# Editing a minibinder against a MarR family regulator

The target was a MarR family transcriptional regulator from unclassified Candidatus Sulfopaludibacter.

Target sequence: MARVRQRTAQDDDLTAADYRSLGAFRYQIRRFLHFSEEAAKAEGLEPQQHQMLLAVRALDEPEGPTVGSLAEHLIIRHHSAVGLIDRLAERGLVERTRGQEDRRQVRVRLTAEGEGKLRRLSTAHREELRTSGRMLVETLGGLLSTK

Starting minibinder: QEDAIAEFDRIMNDENPHAAEIIRAVRSELRAIYEEAEDDGNPEEARKFLRRFLKYLKALIDVEDGGEIIIVLLEYLDAFLEGWLEKRRRQ

Predicted starting complex, target first:
Amino acid sequence: MARVRQRTAQDDDLTAADYRSLGAFRYQIRRFLHFSEEAAKAEGLEPQQHQMLLAVRALDEPEGPTVGSLAEHLIIRHHSAVGLIDRLAERGLVERTRGQEDRRQVRVRLTAEGEGKLRRLSTAHREELRTSGRMLVETLGGLLSTK
Amino acid sequence: QEDAIAEFDRIMNDENPHAAEIIRAVRSELRAIYEEAEDDGNPEEARKFLRRFLKYLKALIDVEDGGEIIIVLLEYLDAFLEGWLEKRRRQ
């Protein structure tokens, strides 16, 4: 048995107000995610392409992350990562390099254009978080204050 | 579990945390909550995580990549909450 704690009805019960607060919080999450998809679309990027660009920057390796490490980070198959990288490379947003120690190893780096798109997206997301993201903070704060 | 909490606190005290560090810390905390509660979800661990997430949200407003880091965190959190709510409705 991984759990031996006995539940009491009072300790584990969620009120109708608790469920409404959770629903309100999840609604605000979905609104922000929708904004993000539209912002990526305005830059000509599908959501997964935006996430790949962010992953390349986030892993921050000297020669760029490997294709394998990007696939692992995004929790996708290696083949799917290759396809995303192919499309981004065709658009001039990333470039492939070979590792110095293992030339069979393919690494990925952002181009200046890829960096530019990601910077604009980062700015747009930061501005949205500051203006309408307040509801995320308020609904989460309200949820944590209920008993 | 304590190692994950210590890493989380280290990242929160860093004035310029990297996106990958924050994402890894949140993933680790969510996995620990899920594994500890097995299929039922533990409300107290979920509240504890949500309090830390509120601190992350406030801290990320002014970080350059903050809004994009939040996307990943919100996707994980939304999926976690959906699964947790679904299990509790069945009970």
């Amino acid at each position: 048995m991984a759990r031996v704690r006995q539940r009491t009805a009072q300790d584990d019960d969620l009120t109708a107000a608790d469920y409404r607060s959770l629903g309100a919080f999840r609604y605000q999450i979905r609104r922000f995610l929708h904004f993000s998809e539209e912002a990526a679309k305005a830059e000509g990027l599908e959501p997964q392409q935006h996430q790949m660009l962010l992953a390349v920057r986030a892993l921050d390796e000297p020669e760029g992350p490997t294709v394998g490490s990007l696939a692992e980070h995004l929790i996708i198959r290696h083949h799917s990562a290759v396809g995303l990288i192919d499309r981004l490379a065709e658009r001039g947003l990333v470039e492939r390099t070979r590792g110095q120690e293992d030339r069979r190893q393919v690494r990925v780096r952002l181009t200046a254009e890829g960096e530019g798109k990601l910077r604009r997206l980062s700015t747009a997301h930061r501005e949205e978080l500051r203006t309408s993201g307040r509801m995320l903070v308020e609904t989460l704060g309200g949820l944590l204050s209920t008993k | 579990q304590e190692d994950a909490i210590a890493e989380f606190d280290r990242i929160m005290n860093d004035e310029n945390p990297h996106a990958a560090e924050i994402i890894r810390a949140v993933r680790s905390e969510l996995r620990a909550i899920y594994e500890e509660a097995e299929d039922d979800g533990n409300p107290e661990e979920a509240r504890k995580f949500l309090r830390r997430f509120l601190k992350y949200l406030k801290a990320l407003i002014d970080v350059e990549d903050g809004g994009e880091i939040i996307i990943v965190l919100l996707e994980y959190l939304d999926a976690f909450l959906e699964g947790w709510l679904e299990k509790r409705r069945r009970q």

All structures and binding changes described here were predicted by computer, with nothing measured in the lab.

## The faces of helices 2, 3 and 4

The first mutant carried L74G, in the binder's helix 4, where the leucine lay against target I29, F32 and L136. It ranked far lower than its parent, the starting design, and could not be placed reliably on the target. Glycine has no side chain to fill that hydrophobic space and also tends to loosen helices, so both effects may have contributed.

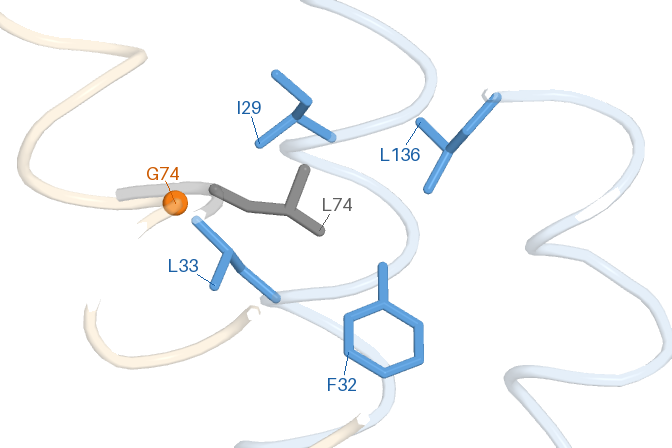
L74G beside target I29, F32, L33 and L136, with the old side chain in gray, the new residue in orange and the target's residues in blue. Here and below, any dashes link polar atoms that lie close in one sampled model; only those that persist from model to model count as bonds in the text.

L50R changed a helix 3 leucine that rested on target L140 and L144. The ranking fell steeply, and the predicted binding mode became uncertain. Putting a charge among those leucines probably cost both a snug fit and the water that arginine prefers around it.

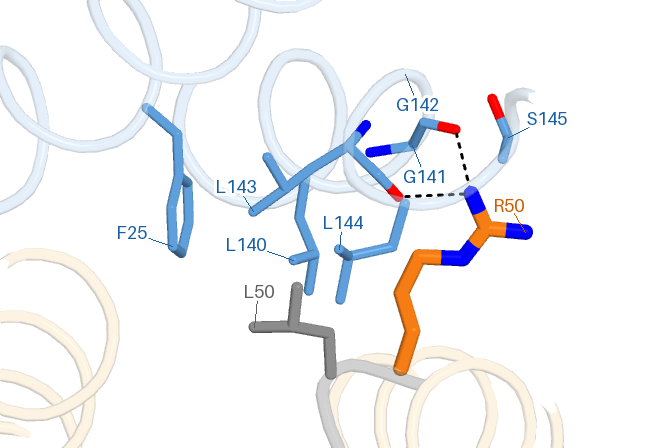
L50R with target F25 and the stretch from L140 to S145.

The next mutant combined R27T, A37Q and D78W. In helix 2, R27 hydrogen-bonded to the backbone of target H73, while A37 had no consistent partner. In helix 4, D78 formed salt bridges with target R26 and R30 and touched I29. The combination ranked lower, with no dependable model of the complex. Tryptophan cannot replace those salt bridges, though the loss of R27 could also explain the drop.

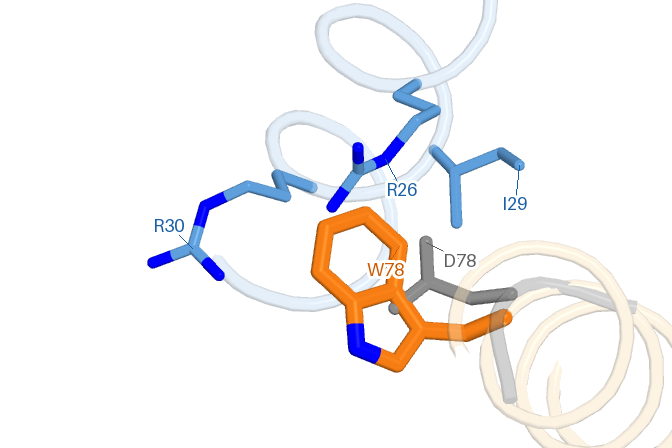
D78W near target R26, I29 and R30.

L54F, E82N and L85K came together. Binder L54, in helix 3, touched target V137, L140 and L144. Along helix 4, E82 paired with target R26 and L85 leaned on target Y19. This mutant ranked far below the parent, and its placement was unclear. Added bulk, a lost charge pair and a lysine in place of a hydrophobic contact were all plausible causes that could not be separated.

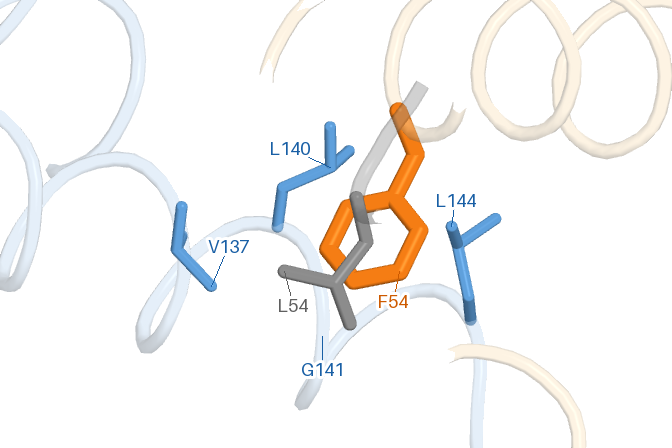
L54F among target V137, L140, G141 and L144.

## The connecting loop and the flanking helices

D40S altered the loop between binder helices 2 and 3, where the aspartate only grazed target R3. The ranking was essentially unchanged, and the starting design remained the parent. Serine found no lasting partner, suggesting that the faint contact had been worth little.

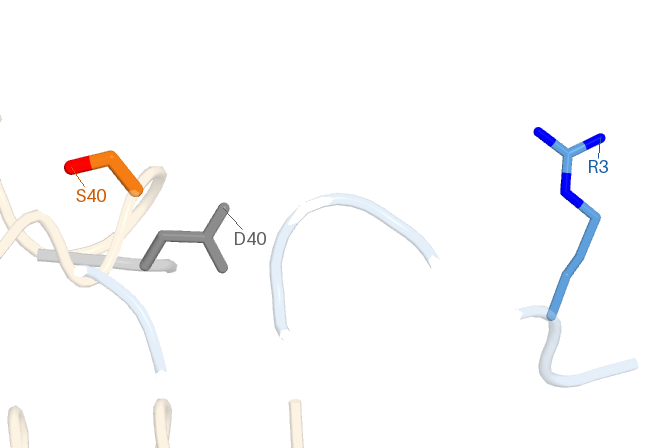
D40S near target R3.

L54F, L57F and L81Y swapped leucines for aromatics. Besides binder L54, with its contacts to target V137, L140 and L144, these were L57, against target L136 and V137, and L81, against target F25 and R26. The mutant ranked far lower and had no well-defined position on the target. Rigid rings may have crowded spaces that suited leucine. L54F had now appeared in two steep drops, but never alone.

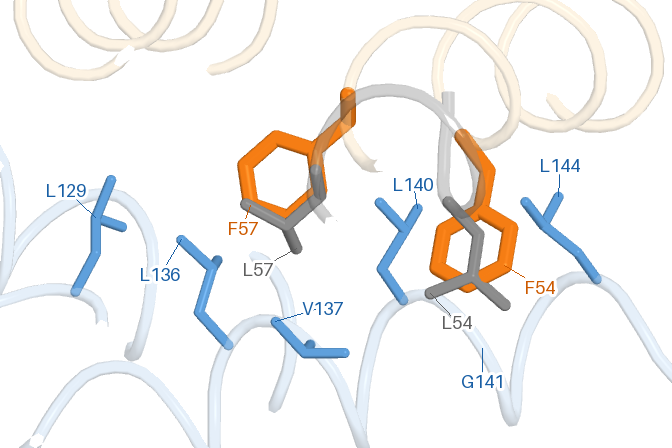
L54F and L57F with target L129, L136, V137, L140, G141 and L144.

R27L changed only the binder arginine that hydrogen-bonded to the backbone of target H73. It ranked lower. The leucine made no consistent contact, although binder R47 now reached target K147 and binder I71 reached target L33. Like the earlier threonine, leucine could not reproduce arginine's long polar reach, which probably mattered here.

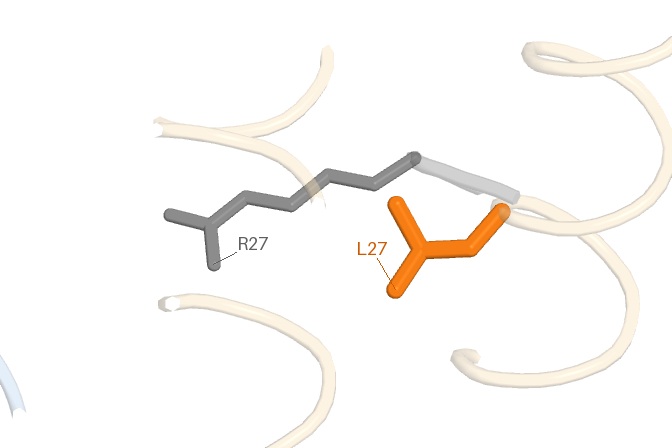
R27L, with the old binder laid onto the new pose and no target residue close enough to draw.

E38K reversed the charge of a binder loop residue that brushed target A2. Mutant and parent ranked about level, so the edit was not kept. The lysine did not engage the target, and charge seemed to matter little at this spot.

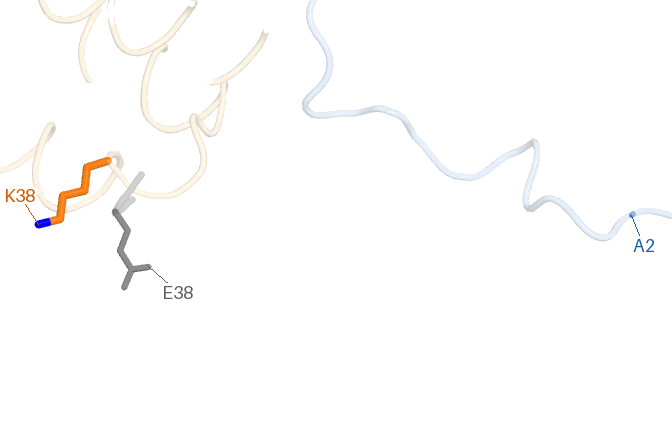
E38K near target A2.

A37K replaced a helix 2 alanine that had no regular contact with the target. The ranking held steady, and the parent stayed the same. Lysine made no contact either. This tolerance hinted that A37Q had not caused the earlier drop with R27T and D78W.

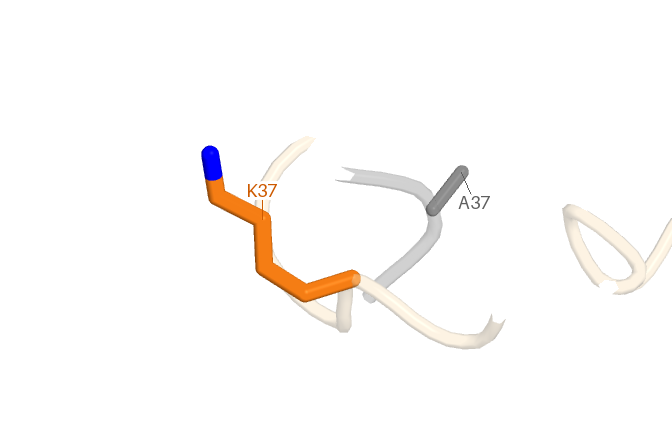
A37K, with no target residue near enough to show.

## Around target H50 and L54, and back to the loop

E68F replaced a helix 4 glutamate that hydrogen-bonded to target H50 and S122 and also nestled against target L54 and H125. The mutant ranked lower, and its docking was uncertain. A phenyl ring can make nonpolar contacts but cannot take over those hydrogen bonds, which likely left the target's polar groups poorly satisfied.

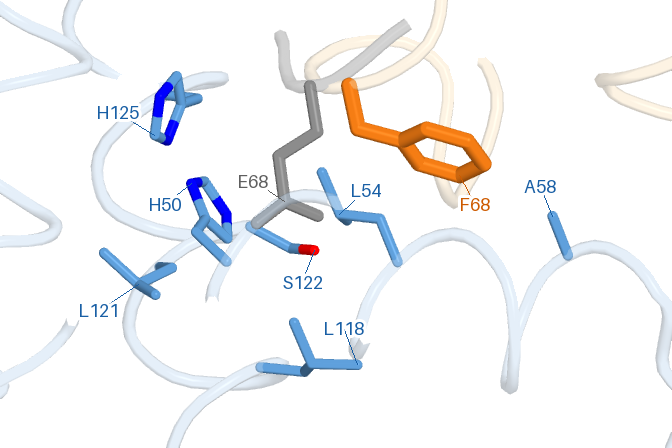
E68F surrounded by target H50, L54, A58, L118, L121, S122 and H125.

G41P edited a binder loop glycine with no stable target contact. It ranked higher and became the new parent. The proline did not engage the target either, so contacts did not explain the gain. Its ring restricts the backbone and may have steadied the turn into helix 3.

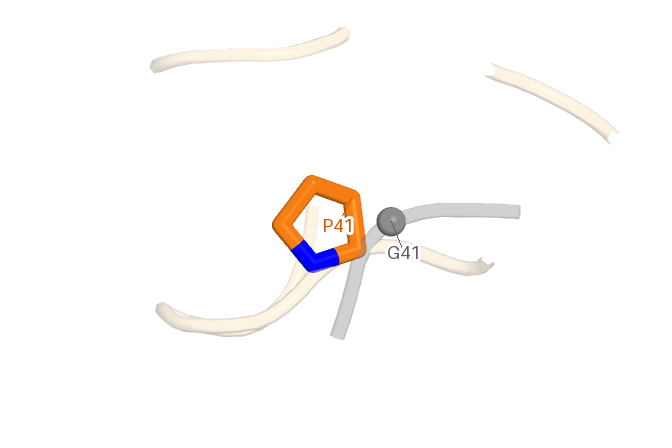
G41P, with no target residue within drawing range.

A19W put a large side chain in helix 2, where alanine had no consistent partner. This ranked below the G41P parent. The tryptophan did reach target L54 and A58, so added contact was not enough to improve the prediction. Its bulk may have strained the surrounding fit, but the contacts gave no clear reason.

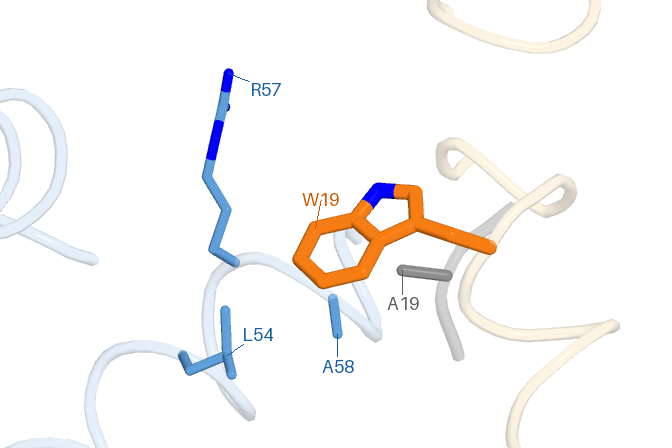
A19W beside target L54, R57 and A58.

Another mutant carried E44T, I71S, E75M and Y76L. Binder E44, in helix 3, had no regular partner. In helix 4, I71 touched target S36 and H125, E75 lay against target L33, and Y76 skimmed target I75. The set ranked about the same as the parent and was not carried forward. S71 hydrogen-bonded to target S36 and M75 kept the L33 contact, while T44 and L76 made no lasting contacts. These positions seemed adaptable, although gains and losses could have cancelled.

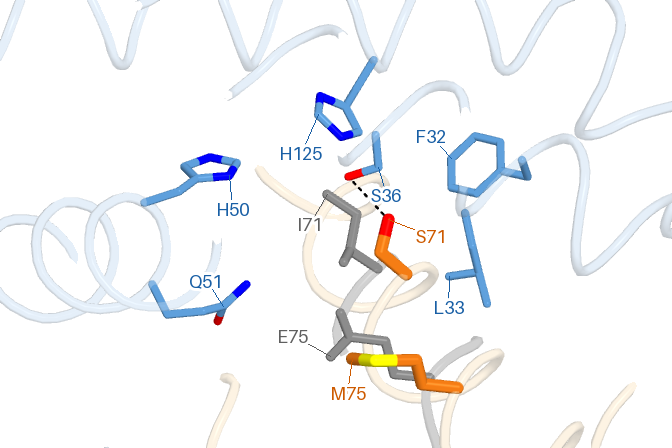
I71S and E75M with target F32, L33, S36, H50, Q51 and H125.

## Helix 3 and the neighbouring helices

F8A, P43V and L54R were tried together. Binder F8, in helix 1, had no steady contact with the target. In helix 3, P43 touched target D12, and L54 sat against target V137, L140 and L144. The mutant ranked higher, and all three edits passed into the parent.

A8 stayed out of the interface. V43 touched target D12 and L14 and made a backbone hydrogen bond to D12, plausibly using the amide hydrogen that proline lacks. R54 lay along target V137, L140 and G141 and hydrogen-bonded to the V137 backbone. Unlike phenylalanine, arginine offers a flexible stem and a polar tip, which may have suited this site.

Nearby contacts shifted too. Binder R47 gained a hydrogen bond to the target L144 backbone, L50 reached target L143, and W84 reached target L144. Binder R51 lost touch with L144, and E68 lost a hydrogen bond to the target S122 backbone. No single edit could be credited with the gain.

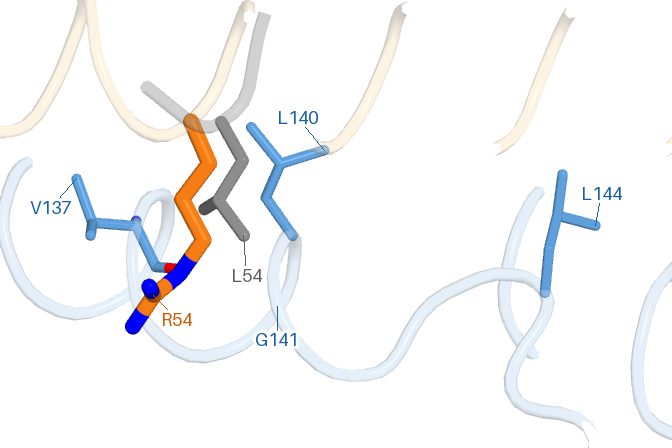
L54R alongside target V137, L140, G141 and L144.

A19V, G66Y, E75I and L85M followed. Binder A19 and G66, the latter in helix 4, had no consistent partners. In this parent, E75 touched target L33 and hydrogen-bonded to target Q51, while L85 rested on target Y19 and L22. The ranking dropped sharply, and no trustworthy arrangement emerged. A tyrosine in place of glycine may have crowded the start of helix 4, but the other edits could equally have contributed.

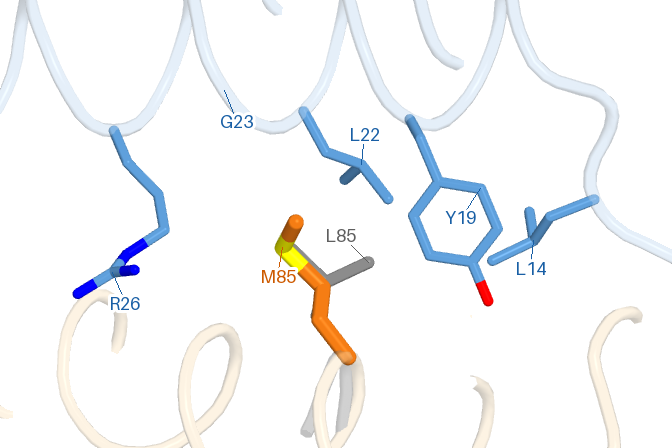
L85M with target L14, Y19, L22, G23 and R26.

A20L, A46F, I61F and L74Y each enlarged a binder side chain. A20, in helix 2, had no regular contact. In helix 3, A46 grazed target L144 and I61 sat against target G133 and V137, while L74 in helix 4 touched target I29 and F32. This mutant ranked far lower, with its position on the target unresolved. Overcrowding was a likely cause, particularly at I61, since a target glycine lets the helices approach closely. The effect of each edit remained unknown.

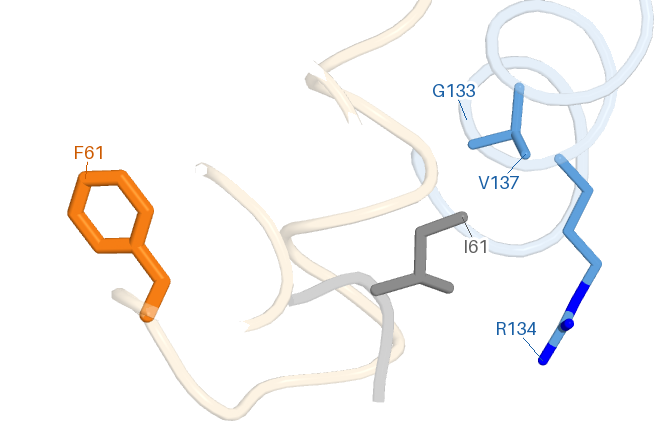
I61F near target G133, R134 and V137, with the mutant laid onto the earlier design's pose.

I23Q, R31I, N42S and I71V made up the next mutant. In helix 2, I23 brushed target A58 and R31 had no steady partner. N42, in the loop, grazed target D12, and I71 touched target S36 and H125. The mutant ranked higher and took over as the parent.

V71 now fitted against target F32, L33 and S36, and binder E68 picked up contact with target H125. Q23 only skimmed target H73, S42 still grazed target D12, and I31 stayed clear. The smaller valine may have let helix 4 settle more closely, though it was never tested alone.

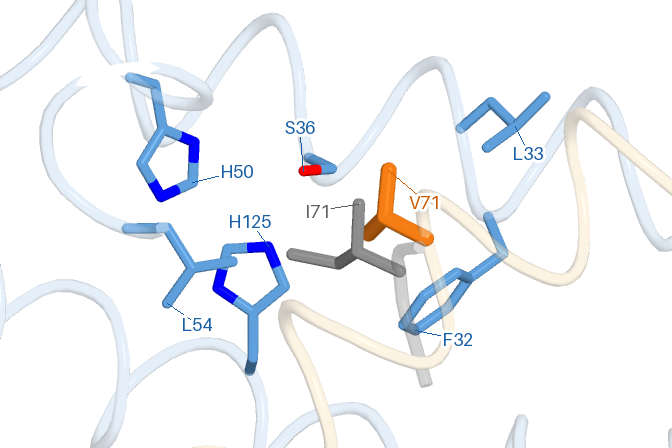
I71V among target F32, L33, S36, H50, L54 and H125.

A46M lengthened the helix 3 alanine that lightly touched target L144. It ranked on a par with the parent and was not kept. Methionine made fuller contact with L144 and binder L57 reached target L140, but binder L77 lost target I29. The changes may have offset one another.

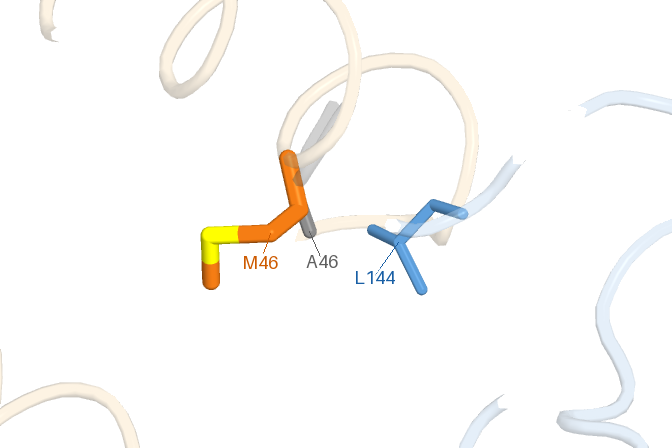
A46M next to target L144.

## The whole interface

The best design carried F8A, I23Q, R31I, G41P, N42S, P43V, L54R and I71V. It ranked far higher than the starting design, and its interface was predicted with confidence.

Final minibinder: QEDAIAEADRIMNDENPHAAEIQRAVRSELIAIYEEAEDDPSVEEARKFLRRFRKYLKALIDVEDGGEIIVVLLEYLDAFLEGWLEKRRRQ

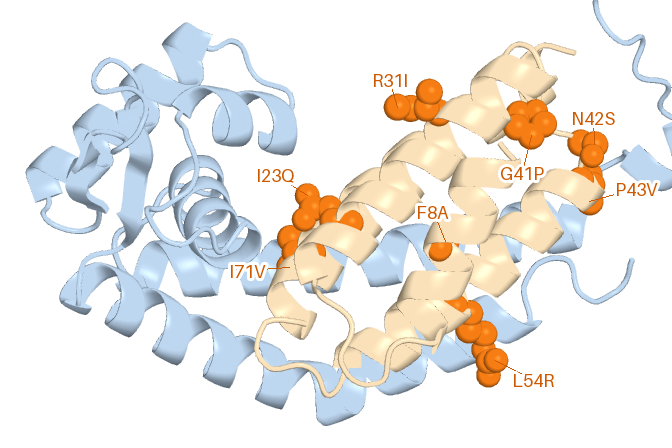
The final complex, with the target in pale blue, the binder in pale orange and side chains that differ from the start as orange spheres.

The predictions favored moderately sized hydrophobic side chains along binder helices 3 and 4. In helix 3, L50, F53, L57 and I61 covered the target's stretch from G133 to L144. In helix 4, V71, L74, L77, L81 and L85 followed the target helix from S36 back to Y19, with W84 against target L14 and L144. Single edits gave the firmest support to the leucines at 50 and 74.

Around that core, the favored design had polar groups with specific partners. Binder E68 hydrogen-bonded to target H50 and S122, and acidic D65, D78 and E82 met target R57, R26 and R30. Binder V43, R47 and R54 bonded to the target's backbone. Arginine was also preferred over leucine at 27, where it finally lay against target I75. Away from the target, proline beat glycine at 41, while positions 37, 38 and 40 tolerated the single edits tried.

The predictions argued against emptying position 74, putting arginine at 50, or placing a large aromatic at 19 or 68. Every mutant that introduced an aromatic residue ranked lower, though most carried other edits too. Overall, they favored a close hydrophobic fit without extra bulk, with charged side chains placed where the target offered an opposite charge or a hydrogen-bond partner.